Editing an antibody Fv against a Frankiaceae carrier domain-containing protein

The target was a carrier domain-containing protein from Frankiaceae: MGFRDVYEEAVIDAFVRSLADSGAVVTPASDFFLLGGTSVLGAQLVASLRQALPVKVTIRDLFRARSAGALADVLRARAVQP

The starting Fv, its residues marked HC (heavy chain) or LC (light chain) and numbered sequentially along each, was: VH: QVQLQQPGTDLVKPGASVKLSCKASGYTFTGHRMHWVKQRPGQGLEWIGNINPFNGNTNQNEKFKNKATLTVDKSSSTAYMHLSSLTSEDSAVYYCAINLFGEAYWGQGTTLTVSS VL: DIVMTQSQKFMSTSVGDRVSVTCKASQNIYNYLAWYQQKPGQSPKALIYSASTRQSGVPDRFTGSGSGTDFTLTISDVQSEDLTEYFCEQSFVRPYTFGGGTKLEIK

Here is the predicted structure of the unmutated complex.
């Protein structure tokens, strides 16, 4: 993929912001919970995504997707559905 | 038709600042991040950073953190890159680019010359 | 930073031939690899994204392959207009980085 699209970038940004104390490099393969994500941090992540993207985002989406790339795929699919 | 329009050239003196523009058309401006890339002969292509026009949030290459500031004007569908404290190392072609559902589109580039 | 290496700076070929341009990543980037063509005085033109997906309007003679660390752009039935420079780009982790380029010369 040439340059990351808006969905993947927004999710990566939200991971980085929510996991700032971890020091880990966040990639599309990164698992939010294996990097030390919690329910509280997940709620903050979802809130920041709602301000960055015009699609619905829920904490359940994060729990089911786990990785930044998988979450971005879920959100992207919602953007193209009628 | 996706278009990213950039001025062809700009000539500036060392120590000055410049604001490079990228006017977008043919897609929903606020739906896609705008990326900026520097190209110098011998240095290749370098990613400078990007901006989300929806909320103004940016990510930047650490190398350019104190050199480049990225902004947008939603009303004119225009992205801007402000380059400060110009030196000869800043002489380059600067591109804007987007990813539109996997497909990349580039502006024609602005050739910046920093000359005393 | 992920280093993208195009070990061949220049390659010579003939019209009608098959040529392969290689790109190596310093770590696993999965399929987060794009290929660009750049003609002198022009901006880069996207050819391939996600390692193997051809961008709309790109001729079938351009094929991307590979995953992980080793990637190849293959041009079958080389045309004279393919005499230009090719770059790879990774978008797996910021900062996004580019290969140094491979210039294809027609004999």
């Amino acid at each position: 993929m040439g340059f990351r699209d808006v969905y993947e970038e927004a999710v990566i940004d939200a991971f980085v912001r929510s996991l700032a104390d971890s020091g880990a490099v966040v990639t599309p393969a990164s698992d939010f919970f294996l990097l030390g994500g919690t329910s509280v941090l997940g709620a903050q992540l979802v809130a920041s995504l709602r301000q960055a993207l015009p699609v619905k985002v829920t904490i359940r989406d994060l729990f089911r997707a786990r990785s930044a790339g998988a979450l971005a795929d879920v959100l992207r699919a919602r953007a193209v559905q009628p | 038709q996706v278009q990213l329009q950039q001025p062809g050239t700009d000539l500036v003196k060392p120590g000055a600042s410049v604001k490079l523009s990228c006017k977008a058309s043919g897609y929903t401006f606020t739906g896609h991040r705008m990326h900026w890339v520097k190209q110098r002969p011998g240095q290749g292509l370098e990613w400078i950073g990007n901006i989300n026009p929806f909320n103004g949030n940016t990510n930047q290459n650490e190398k350019f953190k104190n050199k480049a500031t990225l902004t947008v004007d939603k009303s004119s569908s225009t992205a801007y890159m402000h380059l400060s404290s110009l030196t000869s190392e800043d002489s380059a072609v600067y591109y804007c680019a987007i990813n539109l559902f996997g497909e990349a589109y580039w502006g024609q580039g602005t050739t910046l010359t920093v000359s005393s | 930073d992920i280093v993208m290496t195009q070990s061949q700076k220049f390659m010579s070929t003939s019209v009608g031939d098959r040529v392969s341009v290689t790109c190596k990543a310093s770590q696993n980037i999965y399929n987060y690899l794009a290929w660009y063509q750049q003609k002198p005085g022009q901006s880069p033109k996207a050819l391939i994204y996600s390692a193997s997906t051809r961008q709309s309007g790109v001729p079938d003679r351009f094929t991307g392959s590979g995953s992980g660390t080793d990637f190849t752009l293959t041009i079958s039935d080389v045309q004279s207009e393919d005499l230009t420079e090719y770059f790879c780009e990774q978008s797996f982790v910021r900062p996004y980085t580019f290969g140094g380029g491979t210039k294809l010369e027609i004999k």

All structures and effects on binding described here were computed, and none was tested experimentally.

The first mutant combined HC R33Y and LC F92W. HC Arg33 had touched target Val6 and Glu9 and formed a salt bridge with Asp13, while LC Phe92 lay against target Thr27, Pro28 and Ala29. The modelled interface improved, and both edits were kept. The new residues held most of those contacts but lost Asp13 and Ala29. Hydrogen bonds gained elsewhere, including one from HC Asn55 to the target's Gln51 backbone, may have compensated, though neither edit could be credited alone.

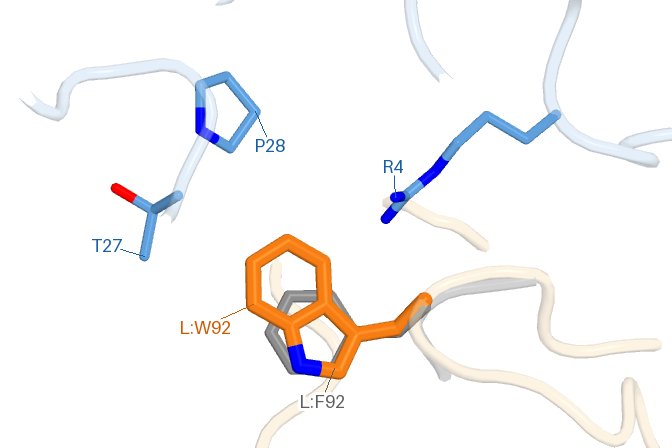
LC F92W near target Arg4, Thr27 and Pro28, with the old binder overlaid on the new pose, the old side chain gray, the new orange and target residues blue. These views use one predicted model apiece and draw its polar contacts as dashes; a bond that most other predictions lack is treated as absent in the text.

HC N99K replaced an asparagine that hydrogen-bonded to the target's Phe3 backbone and rested against Phe3, Arg4 and Asp5. Predicted binding was far weaker. The lysine could not be placed reliably, so no contacts explained the loss.

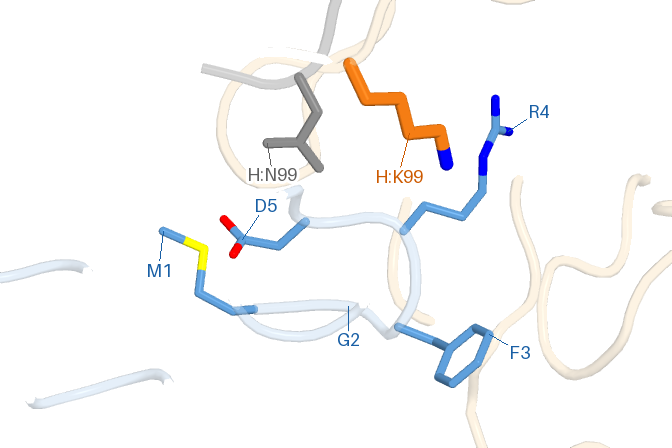
HC N99K beside target Met1 through Asp5.

HC N99Y changed the same asparagine, alongside HC A104Y at an alanine touching target Met1. The calculation showed no real preference, and the pair was dropped. HC Tyr99 met target Met1 and Asp5, and HC Tyr104 hydrogen-bonded to the Gly2 backbone, perhaps offsetting the bond lost with the asparagine.

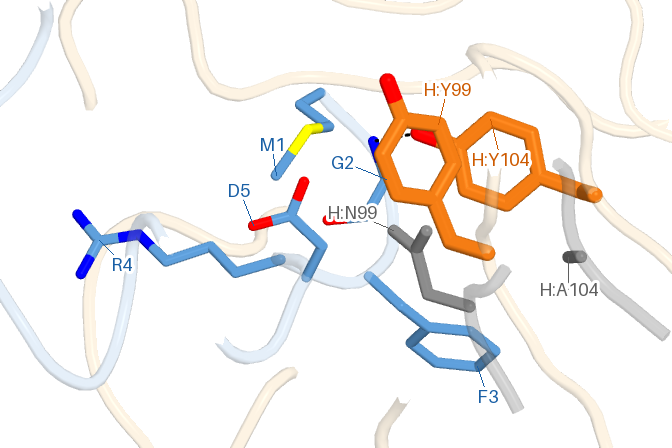
HC N99Y and A104Y beside target Met1 through Asp5.

LC A34P altered an alanine that only grazed target Gly2. Predicted binding stayed about level, so alanine remained. Proline made fuller contact with target Met1 and Gly2, which apparently counted for little.

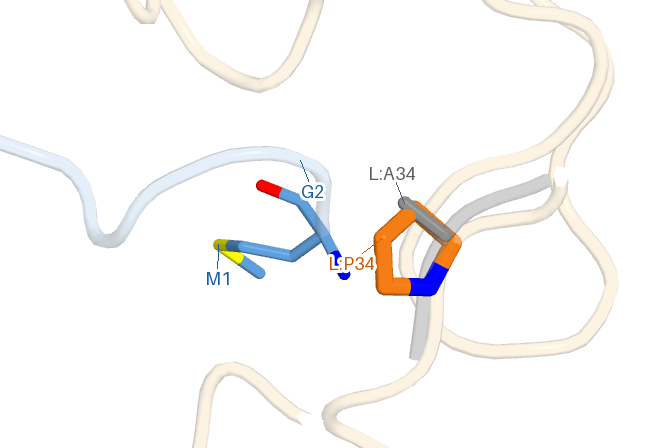
LC A34P with target Met1 and Gly2.

HC N99E and LC S91E put two acids near the target's N-terminus, where the asparagine had bonded to the backbone of Phe3 and the serine to that of Gly2. The result was a predicted loss. LC Glu91 found the target's Phe3 backbone, but HC Glu99 sat close to Asp5, suggesting repulsion. Since lysine had also fared badly, this site may have disliked charge of either sign.

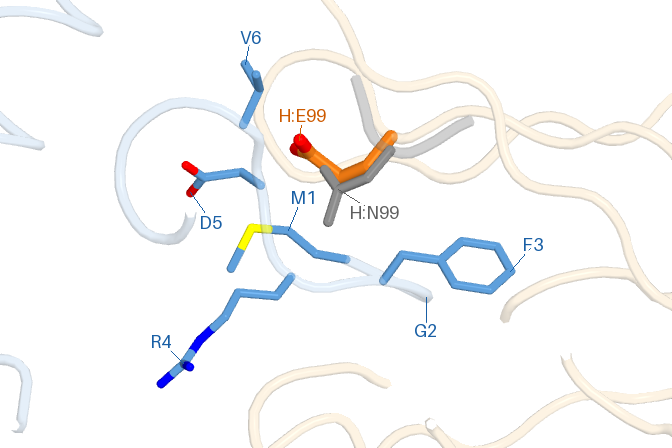
HC N99E beside target Met1 through Val6.

Next came HC G31F and HC T58S. The glycine, in CDR-H1, had only brushed target Val6, Tyr7 and Pro54, and the threonine had no lasting contact. Predicted binding was far stronger, making this the best design so far. HC Phe31 settled against target Pro54 and Ala79, its backbone hydrogen-bonded to Tyr7, and HC Tyr33 gained a bond to Glu9. HC Ser58 stayed off the target, so covering that nonpolar patch seemed the likelier cause, although the edits were never separated.

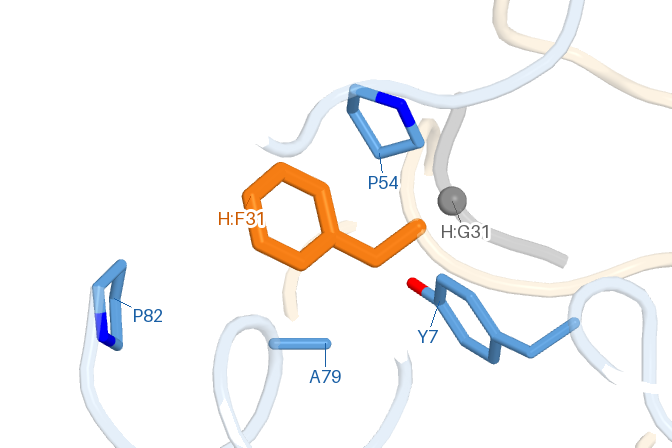
HC G31F among target Tyr7, Pro54, Ala79 and Pro82.

HC F31R then replaced that phenylalanine, while LC W92Y changed the ring lying on target Thr27 and Pro28. The modelled interface was about as good, and neither edit was adopted. HC Arg31 made only glancing contacts, but LC Tyr92 added a hydrogen bond to target Thr27. A gain may have balanced a loss, or the phenyl ring itself may not have been essential.

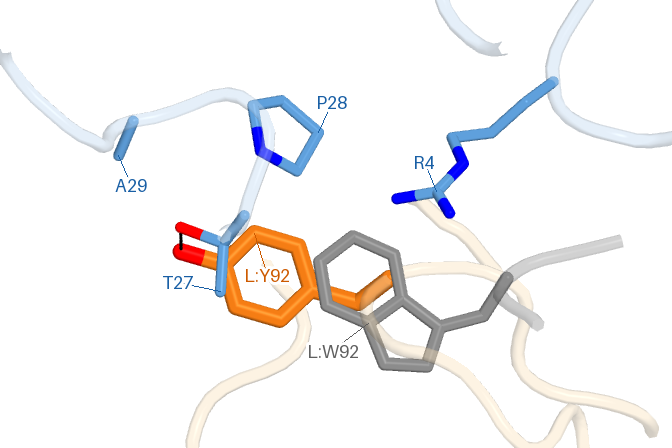
LC W92Y with target Arg4, Thr27, Pro28 and Ala29.

HC F101L was paired with LC Y32D. The phenylalanine, in CDR-H3, had covered Arg76, Ala79 and Val80 on a target helix, and the tyrosine had leaned on and hydrogen-bonded to target Glu8. The calculation disfavored this mutant. Leucine lost Ala79, and aspartate exchanged Glu8 for a salt bridge to target Arg4, which apparently did not repay what the rings had supplied.

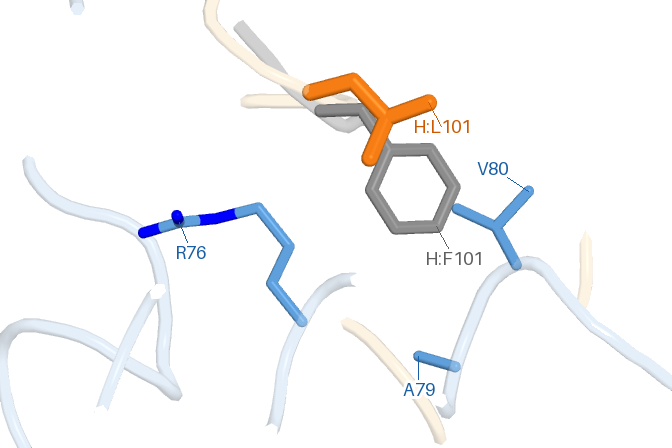
HC F101L against target Arg76, Ala79 and Val80.

HC A97Y, made alone, enlarged a framework alanine that touched target Phe3. It brought a predicted gain and was carried forward. The tyrosine itself had no stable target contact. Instead, Phe3 left HC His35, HC Val37 and HC Trp47 and met LC Tyr32. The bulkier residue probably acted indirectly, steering the target's N-terminus toward the light chain.

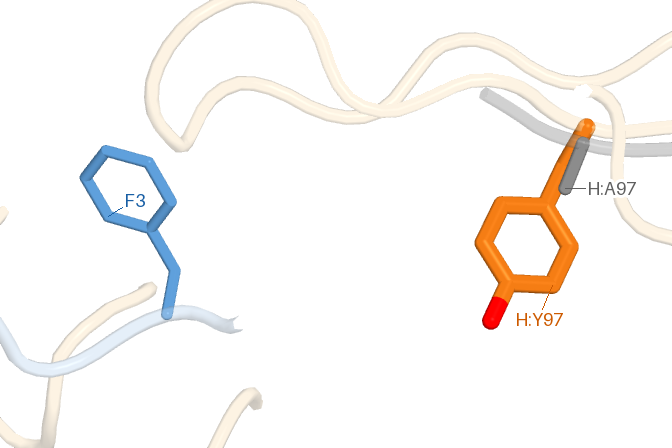
HC A97Y and target Phe3.

LC Y32W and LC Y96E replaced two tyrosines. The first had touched target Gly2 and Phe3 and bonded to Glu8, and the second had touched Arg4 and bonded to Glu9. The modelled interface deteriorated relative to the best design so far. Tryptophan lay along target Gly2, Phe3 and Arg4 but lost Glu8, while glutamate scarcely reached Arg4. Removing hydroxyl donors that suited the target's carboxylates was a plausible cause.

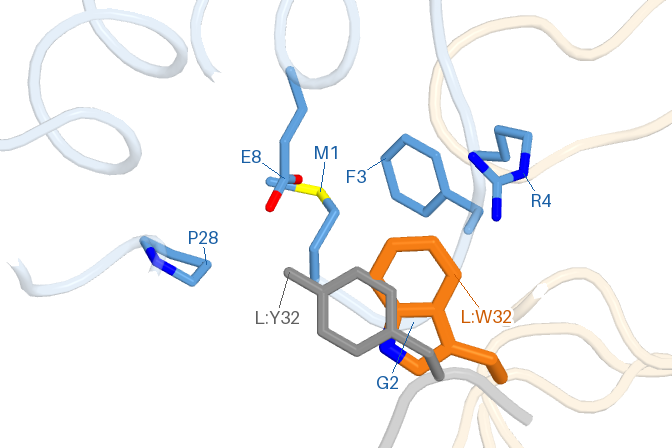
LC Y32W near target Met1 through Arg4, Glu8 and Pro28.

HC F54L and HC F101T changed the phenylalanines spanning target Gln51 through Pro54 and the Arg76, Ala79 and Val80 patch, respectively. Predicted binding weakened. Leucine retained only target Ala52 and Leu53, and threonine touched Phe3 instead of the helix. The smaller side chains probably buried too little nonpolar surface.

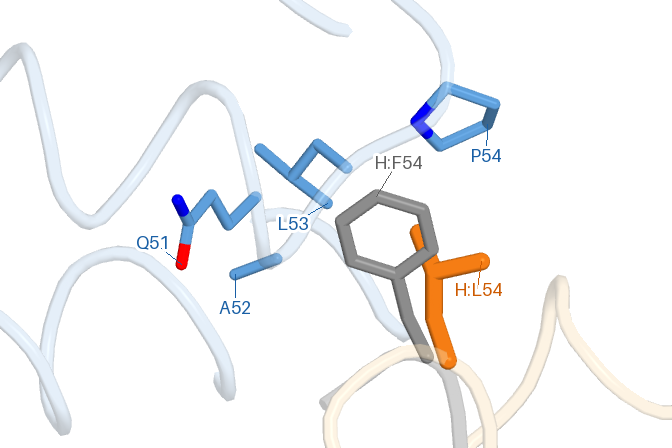
HC F54L by target Gln51 through Pro54, with the old binder overlaid on the new pose.

HC Y33A came with HC F54R. The tyrosine had contacted target Asp5 and Val6 and bonded to Glu9, and the phenylalanine had covered Gln51 through Pro54. This pair gave a predicted loss. Alanine only skimmed target Val6, while arginine kept Ala52, Leu53 and Pro54 but not Gln51. Thinner packing at either site could have been responsible.

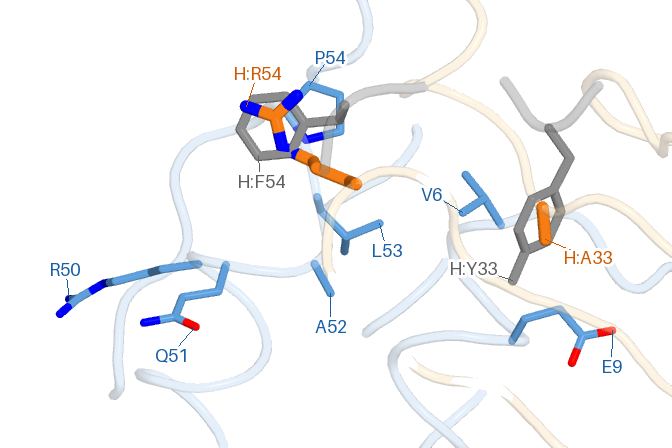
HC F54R and Y33A with target Val6, Glu9 and Arg50 through Pro54.

HC Y33H and HC F101L revisited the tyrosine bonded to target Glu9 and the phenylalanine on Arg76, Ala79 and Val80. Predicted binding was essentially unchanged, and the edits were set aside. Histidine still touched target Val6 and Glu9, and leucine held Arg76 and Val80. Leucine thus seemed tolerable, pointing to LC Y32D as the likelier problem in the earlier pairing.

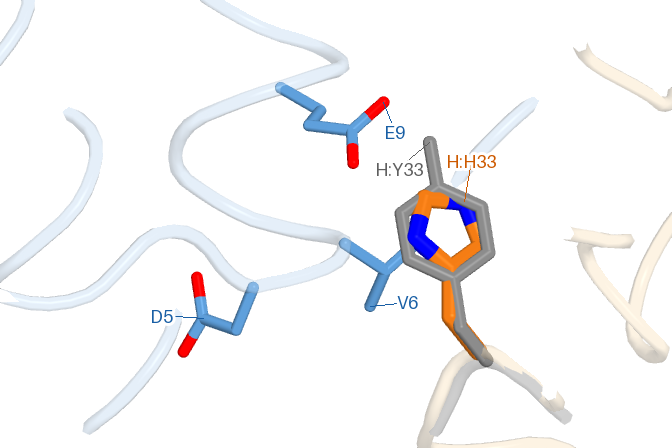
HC Y33H beside target Asp5, Val6 and Glu9.

LC Y96D removed the tyrosine that touched target Arg4 and bonded to Glu9. The calculation was indifferent, and tyrosine stayed. Aspartate made no persistent contact, but LC Arg94 picked up a bond to the target's Arg4 backbone, possibly compensating. This hinted that LC Y32W had cost more than its partner, LC Y96E.

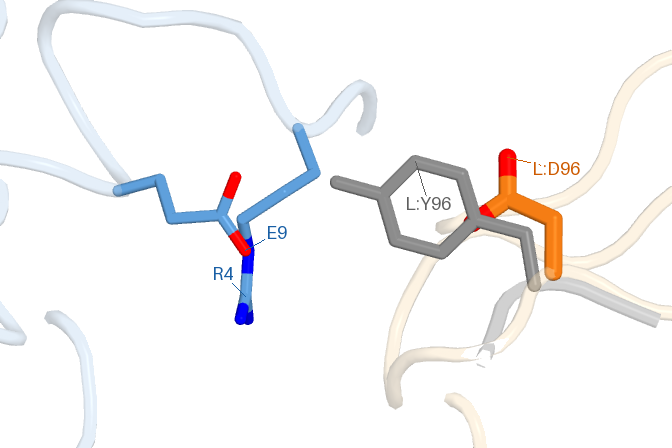
LC Y96D with target Arg4 and Glu9.

LC Y32I changed only the tyrosine on target Gly2, Phe3 and Glu8. The modelled interface deteriorated. Isoleucine preserved the first two contacts but could not hydrogen-bond to Glu8. Every replacement tried here had lost that glutamate, suggesting that the interaction mattered.

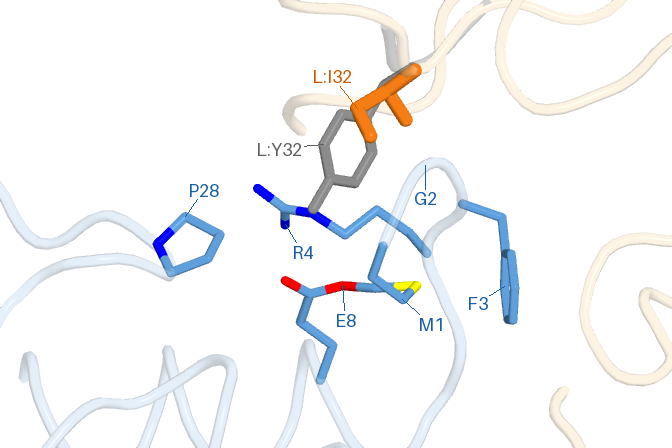
LC Y32I near target Met1 through Arg4, Glu8 and Pro28.

HC G102M and LC S91W enlarged a glycine that grazed target Phe3 and a serine whose backbone bonded to Arg4. The pair was disfavored by the calculation. Both new side chains reached target Phe3, and methionine also met Met1, but the Arg4 bond disappeared and LC Tyr49 lost Phe3. The added bulk may have displaced more useful contacts.

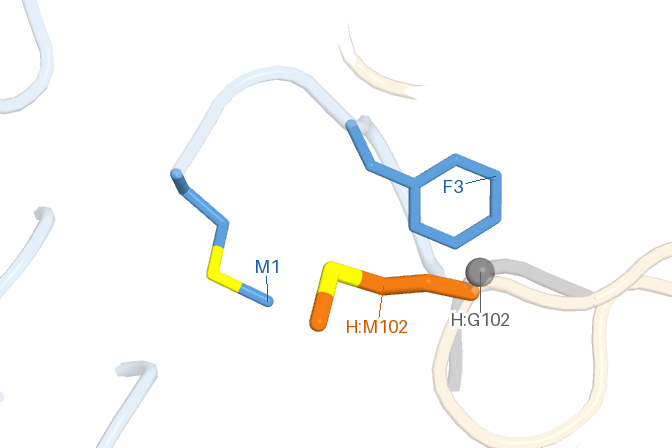
HC G102M beside target Met1 and Phe3.

The best design overall carried HC G31F, R33Y, T58S and A97Y with LC F92W, and its predicted binding was far stronger than at the start, with a confidently modelled interface: VH: QVQLQQPGTDLVKPGASVKLSCKASGYTFTFHYMHWVKQRPGQGLEWIGNINPFNGNSNQNEKFKNKATLTVDKSSSTAYMHLSSLTSEDSAVYYCYINLFGEAYWGQGTTLTVSS VL: DIVMTQSQKFMSTSVGDRVSVTCKASQNIYNYLAWYQQKPGQSPKALIYSASTRQSGVPDRFTGSGSGTDFTLTISDVQSEDLTEYFCEQSWVRPYTFGGGTKLEIK

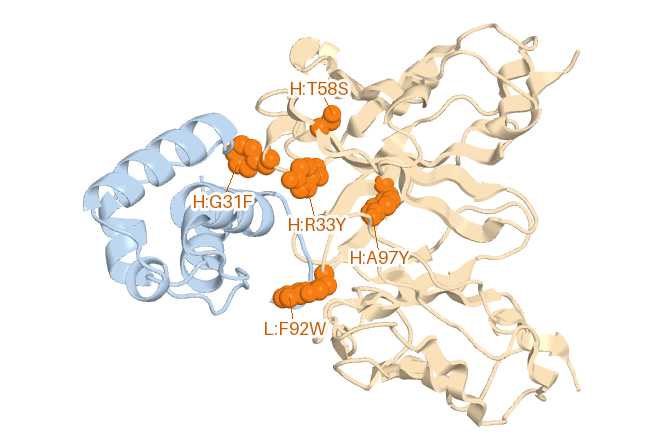
The final complex, with the target pale blue, the binder pale orange and side chains changed from the start shown as orange spheres.

Taken together, the predictions favored large nonpolar side chains over the target's Gln51 to Pro54 stretch and its Arg76 to Val80 helix face. HC Phe31, HC Phe54 and HC Phe101 supplied them, although HC Arg31 and HC Leu101 were tolerated in paired edits. The target's acidic helix suited hydrogen-bonding rings, most clearly LC Tyr32 at Glu8 and probably tyrosine or histidine at HC 33 by Glu9, while the unedited LC Arg94 paired with Glu9 and Asp13. An aromatic at LC 92 covered target Thr27 and Pro28, HC Tyr97 appeared to help indirectly, and LC Tyr96 was replaceable. The calculation disfavored mutants that put charge at HC 99 or replaced LC Tyr32 and, on evidence from pairs only, those that enlarged LC Ser91, replaced HC Phe54, or left small side chains at HC 33 or HC 101.